# Mutating an antibody Fv against a FeoA-like domain

The target, a ferrous iron transporter FeoA-like domain-containing protein from Pirellulaceae: MFPDIPLNMVQPGSVVRISQVVGGQDDVKRMAEMGLQTGTEVEMLQSGSPCIVRVGQSKLCFRQSDVLNILVSTD

The starting Fv: VH: EVTLKESGPALVKPTQTLTLTCTFSGFSLSYSTVDVGWIRQPPGKALEWLANINYRDKKYYNPSLKNRLTISKDTSKNQVVLTMTNMDPVDTATYYCARELEFAFDVWGQGTMVTVSS VL: DIQMTQSPSSLSASVGDRVTITCLASEDIDFLLAWYQQKPGKAPKLLIYAADTLQSGVPSRFSGSGSGTDYTLTISSLQPEDFATYYCQQSYDYKYTFGGGTKVEIK

The site combined a charged helix (D26, D27, K29, R30, E33, M34), a strand running from S58 to F62, and nearby residues including Q46, P50, I52 and R63. CDR-H1 and CDR-H2 faced the helix, CDR-H3 lay against the strand, and VL reached P50, K59 and R63.

All structures and binding outcomes here came from a prediction model, with no assay behind them. Antibody residues carry VH or VL, and unprefixed residues are the target's. Numbering is sequential along each chain. The baseline means the best design up to that step.

## CDR-H3 and the strand

Step 1, VH E102L/F103L, left the Fv about as likely to bind, by the model. VH L102 lost the glutamate's hydrogen bond to the C61 backbone but touched M34 as well as L60. VH L103 kept C61 and R63 while losing F62. The new hydrophobic contact may have offset the losses, and the start remained the baseline.

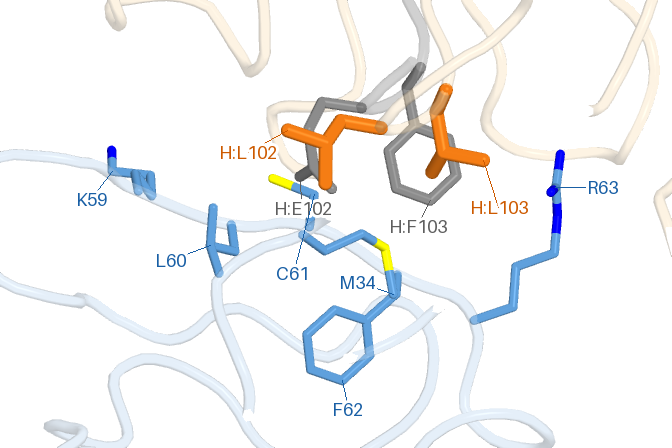
VH E102L/F103L near M34 and K59 to R63, with old side chains gray, new ones orange and target residues blue. Throughout, dashed lines are the polar contacts of just the one model drawn; the discussion ignores those that don't recur across predictions.

Step 2 made VH E102N, and the modelled interface improved. Asparagine kept the hydrogen bond to the C61 backbone, and its packing moved from L60 to C61. A short, neutral amide probably suits this spot because it can pair with backbone without partly burying a charge. This became the baseline.

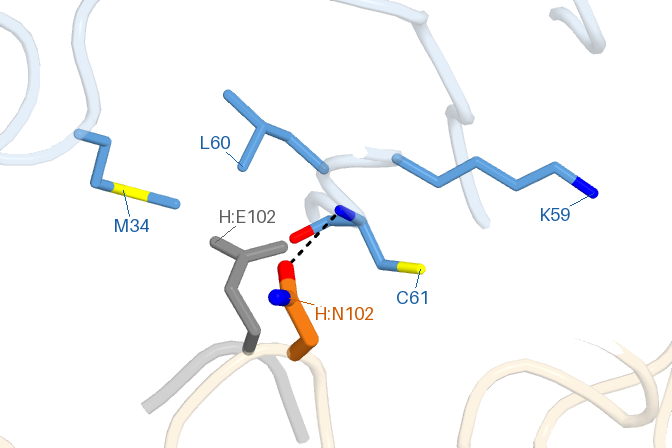
VH E102N beside M34, K59, L60 and C61.

## CDR-H1 and the VL contacts

With VH T33Y/N102M and VL T53W in step 3, the modelled interface deteriorated sharply. VH T33 had nestled against K29 and R30 and hydrogen-bonded to E33, whereas tyrosine only grazed the helix. VH M102 lost the bond to the C61 backbone, and VL W53 left K59 for L45, Q46 and I52. The new contacts apparently could not replace those of three small polar residues.

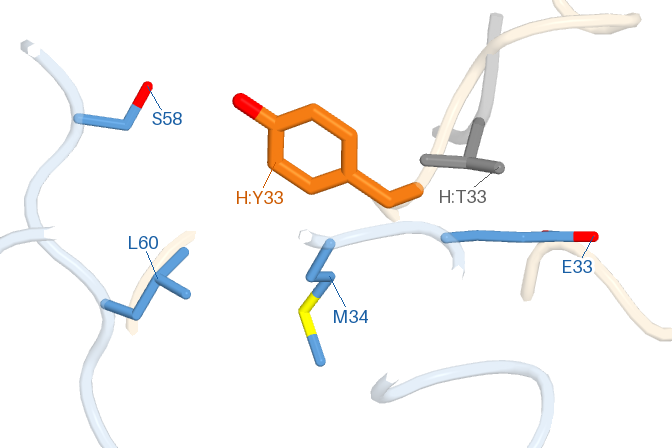
VH T33Y near E33, M34, S58 and L60, with the old binder laid onto the new pose.

Step 4 combined VH T33I with VL Y49N/Y94P and was less likely to bind, by the model. Isoleucine is branched like threonine but has no hydroxyl, and the hydrogen bonds to E33 disappeared. VL N49 lost the tyrosine's hold on K59, while VL P94 still touched R63. Either polar loss could have contributed.

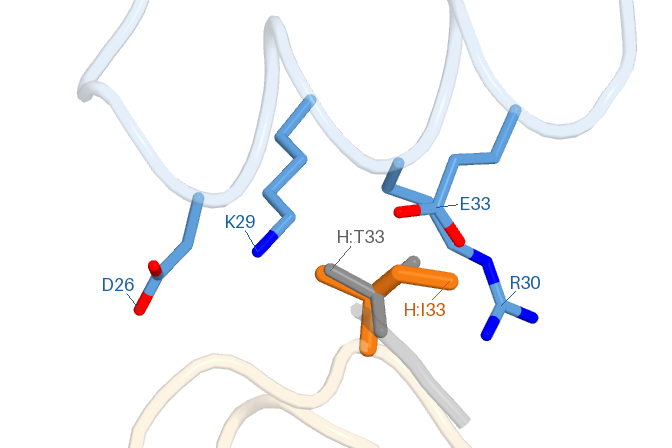
VH T33I among D26, K29, R30 and E33.

Step 5, VL Y96R, made no appreciable difference to the modelled interface and was not kept. VL Y96 had hydrogen-bonded to R63 at the start but had no stable contact in this baseline. Arginine found none either, which probably explains the tolerance.

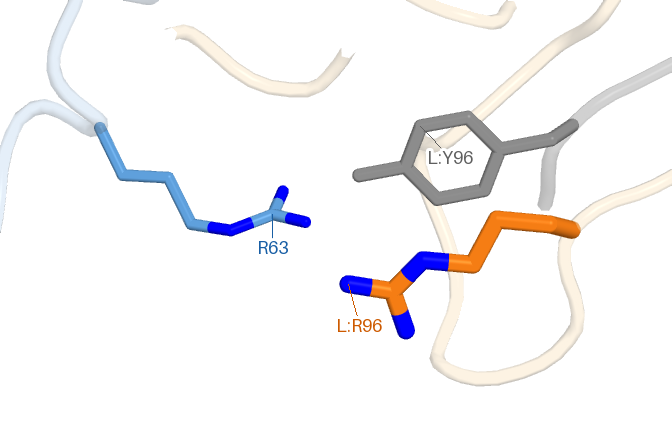
VL Y96R and the target's R63.

Step 6 brought VH L101Y with VL L32F/Y94Q, giving an Fv more likely to bind, by the model. VH L101 had only brushed R30 and M34, while tyrosine packed against M34 and L60, plausibly covering a hydrophobic patch between helix and strand. VL F32 added R63 to its P50 contact, and VL Q94 stayed against R63. Hydrogen bonds also appeared from VH T33 to R30 and from VH N102 to the K59 backbone. All three mutations were carried forward, their separate contributions unknown.

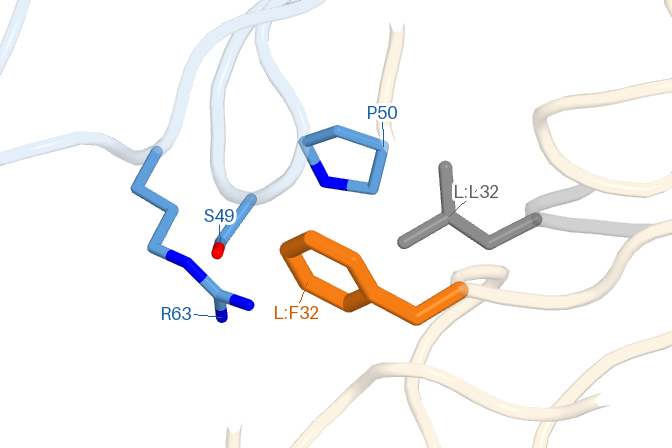
VL L32F beside S49, P50 and R63.

## Around the charged helix

After VH D35Q and VL A50F in step 7, binding was far less likely, by the model, which could not place the Fv reliably. In the baseline, VH D35 formed a salt bridge with R30, and VL A50 lay just within reach of I52 and C61. Glutamine removed the charge and phenylalanine may have crowded the strand, but neither was tested alone.

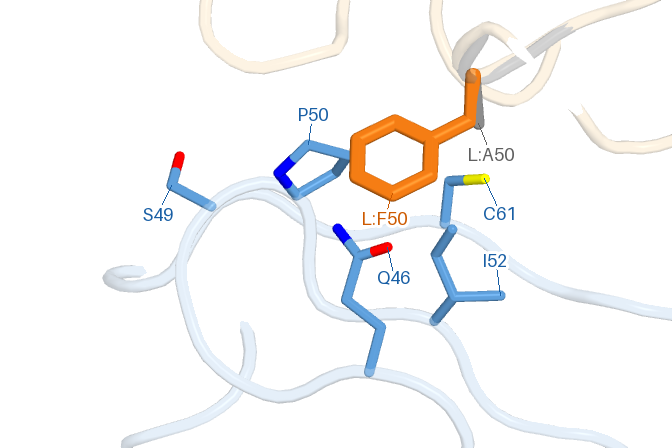
VL A50F near Q46, P50, I52 and C61, with the variant laid onto the earlier pose.

Step 8 tried VH Y31T/S32A, and the modelled interface held level. VH residue 31 bonded to K29 through its backbone, which threonine could do as well as tyrosine. VH residue 32 only skimmed K29 and E33 in either form. The baseline stayed.

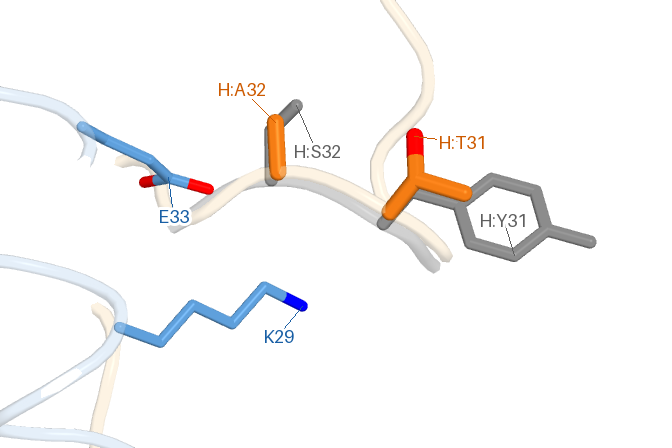
VH Y31T/S32A next to K29 and E33.

In step 9, VH S32I/R56Y with VL Y49F made the modelled interface deteriorate badly. VH Y56 touched D26 but offered D27 a neutral hydrogen bond in place of a salt bridge. VH I32 rested on K29 and VL F49 on K59, yet the bonds from VH Y31 to K29 and VH T33 to R30 vanished. Lost charge pairing and a disturbed CDR-H1 are both plausible causes.

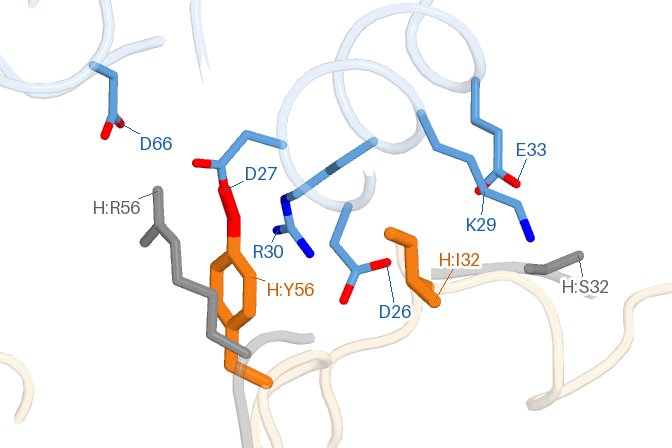
VH S32I/R56Y with D26, D27, K29, R30, E33 and D66.

## VL near P50 and R63

Step 10 was VL F32L/S91L, and the modelled interface improved. The restored VL L32 lay against P50 and C61, where phenylalanine had touched P50 and R63. VL L91 kept the serine's backbone hydrogen bond to R63, so its own contacts explain little. Farther away, VH R56 gained a salt bridge to D66, VH Y55 packed against D27 and VL D30 bonded to Q46, although CDR-H3 and VL F31 lost some packing. The pair may have let the whole Fv settle differently. Both mutations entered the baseline.

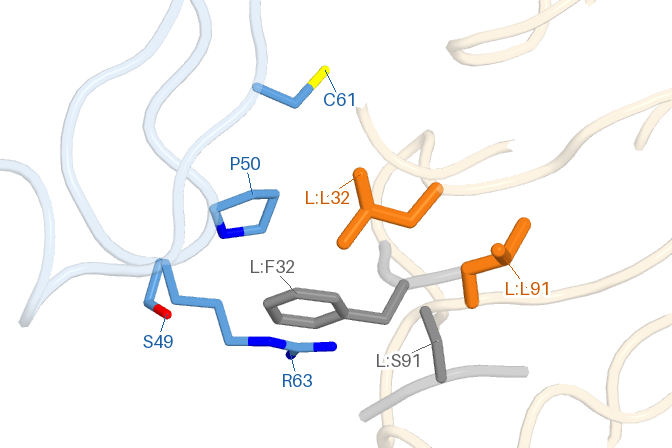
VL F32L/S91L with S49, P50, C61 and R63.

## Polar contacts on helix and strand

Step 11, VH T33L/R56F with VL D52S, was much less likely to bind, by the model. No dependable pose emerged, so only the old contacts offer clues. The mutations removed the VH T33 hydroxyl beside R30 and E33, the VH R56 charge paired with D27 and D66, and the VL D52 charge paired with K59. That was probably too much polar complementarity to lose at once.

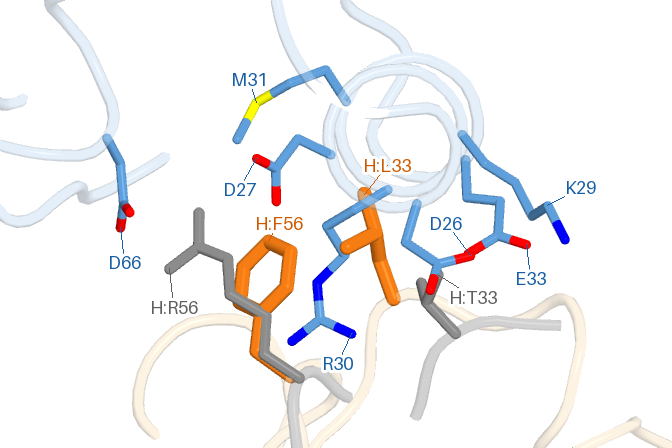
VH T33L/R56F near D27, R30, E33 and D66, with the variant laid onto the earlier pose.

VH S32H/N102Y, in step 12, also made binding far less likely, by the model, and left the Fv's placement uncertain. VH N102 had hydrogen-bonded to the backbone of both K59 and C61, an arrangement a bulky ring would struggle to reproduce. VH S32 had hardly met the target, though histidine might have disturbed its loop.

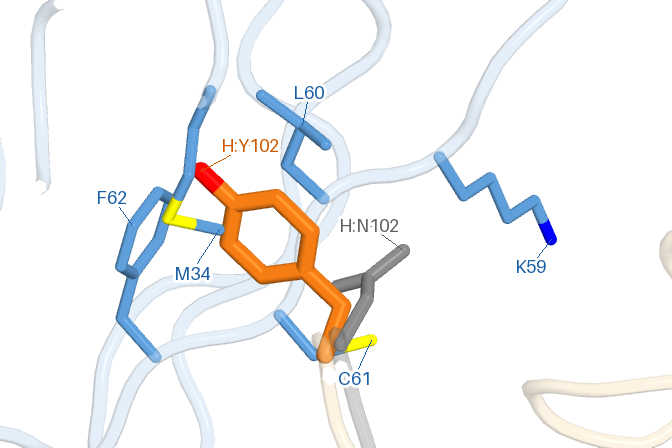
VH N102Y near M34 and K59 to F62, with the variant laid onto the earlier pose.

Step 13 joined VH T33S/D35L to VL D52T, and the modelled likelihood of binding fell steeply, again without a trustworthy pose. Serine preserved a hydroxyl at VH position 33, but the aspartates that had paired with R30 and K59 were gone. As in steps 7 and 11, this suggests that those salt bridges mattered, without isolating either.

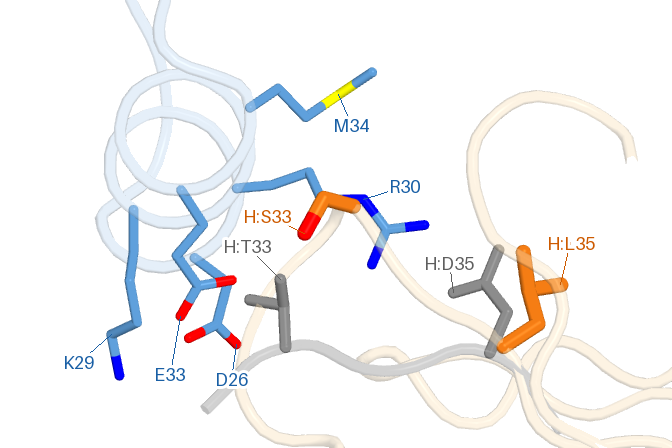
VH T33S/D35L near K29, R30, E33 and M34, with the variant laid onto the earlier pose.

## The R63 region and neighbouring contacts

Step 14 introduced VL L91W/Y92R, and the modelled interface deteriorated markedly. Both old residues had held R63 through backbone hydrogen bonds. Afterwards VL W91 scarcely reached it, VL R92 had no lasting contact, and CDR-L1 lost contacts with Q46, I52 and C61. Even backbone bonds depend on loop position, which the bulky indole or a positive charge near R63 may have altered.

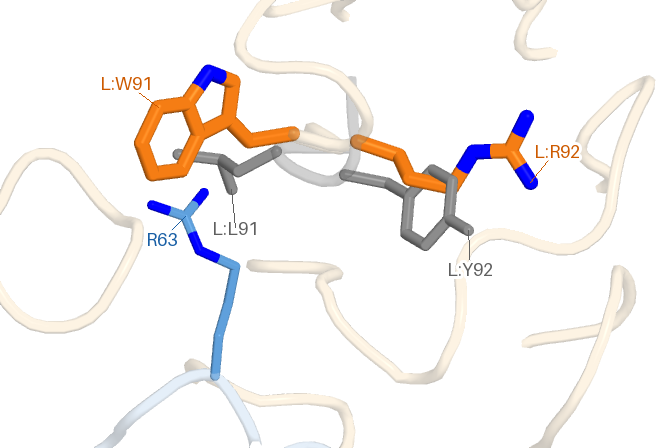
VL L91W/Y92R beside R63, with the old binder laid onto the new pose.

The step 15 variant, VH F103V with VL A50D, was far less likely to bind, by the model. Valine lost F62, and VL D50 sat against I52 and C61 where alanine had touched K59. CDR-L1 loosened at Q46 and P50, although VH E100 gained a salt bridge to R63. Losing F62 had been tolerated in step 1, so a carboxylate against hydrophobic residues is a reasonable suspect, but valine may also have contributed.

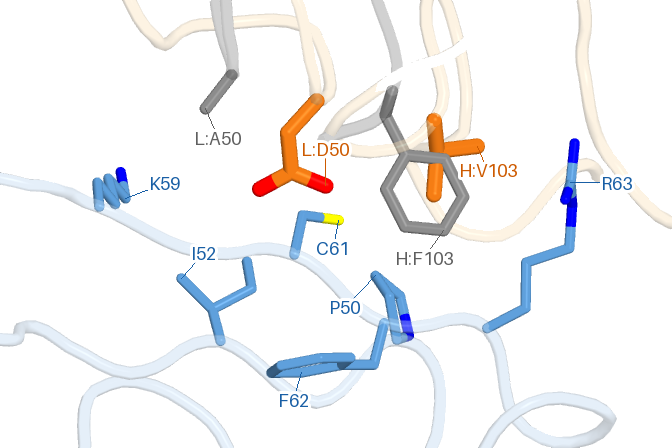
VH F103V and VL A50D with P50, I52, K59 and C61 to R63.

For step 16, VH T33P with VL Q94D, the modelled interface deteriorated greatly. Proline still lay against the helix but, having neither a hydroxyl nor a backbone NH, made none of threonine's hydrogen bonds. A new bond from VH S32 to E33 apparently did not compensate. VL D94 lost R63 despite its complementary charge, and VL F31 came away from Q46 and I52.

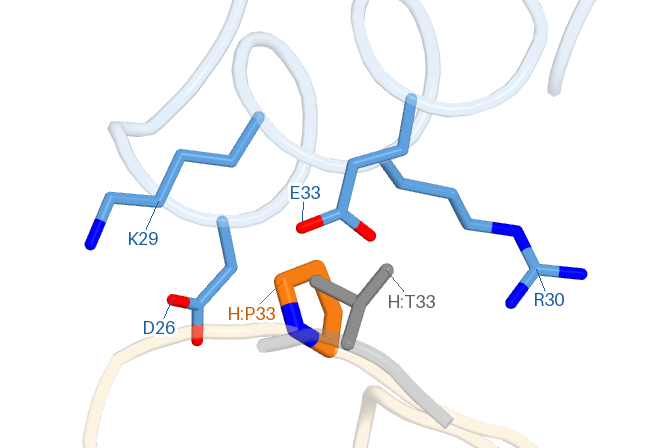
VH T33P against D26, K29, R30 and E33.

## The whole interface

The best design was the step 10 baseline, carrying VH L101Y/E102N and VL S91L/Y94Q. By the model, it was far more likely to bind than the start, and its interface was confidently predicted.

Its sequence: VH: EVTLKESGPALVKPTQTLTLTCTFSGFSLSYSTVDVGWIRQPPGKALEWLANINYRDKKYYNPSLKNRLTISKDTSKNQVVLTMTNMDPVDTATYYCAREYNFAFDVWGQGTMVTVSS VL: DIQMTQSPSSLSASVGDRVTITCLASEDIDFLLAWYQQKPGKAPKLLIYAADTLQSGVPSRFSGSGSGTDYTLTISSLQPEDFATYYCQQLYDQKYTFGGGTKVEIK

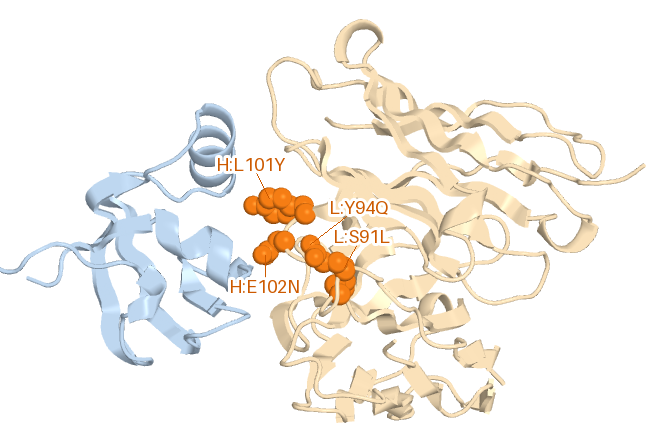
The final complex, target pale blue and Fv pale orange, with side chains that differ from the start as orange spheres.

On the helix, the predictions favor matched charges and hydrogen bonds: an acid at VH 35 for R30, arginine at VH 56 for D27 and D66, tyrosine at VH 55 for D27, and threonine at VH 33 for R30 and E33. Along the strand they favor a small neutral amide at VH 102, the only gain traced to a single mutation. In the best design it was flanked by rings, VH Y101 on M34 and VH F103 on C61 to R63, although leucine at VH 103 was tolerated in one pairing.

For VL, the predictions favor an acid at position 52 for K59, a small residue at 50, a hydrophobic one at 32 against P50, and a CDR-L3 that presents the backbone of 91 and 92 to R63. VH 31 and VL 96 accepted the substitutions tried.

The changes to avoid, mostly inferred from combined mutations, are neutralizing the salt bridges, replacing VH T33 or VH N102 with large or nonpolar side chains, adding bulk at VH 32, and introducing aromatic bulk or charge at VL 50. VL L91W/Y92R belongs with them. On this target, extra packing seldom made up for lost polar contacts in the predictions.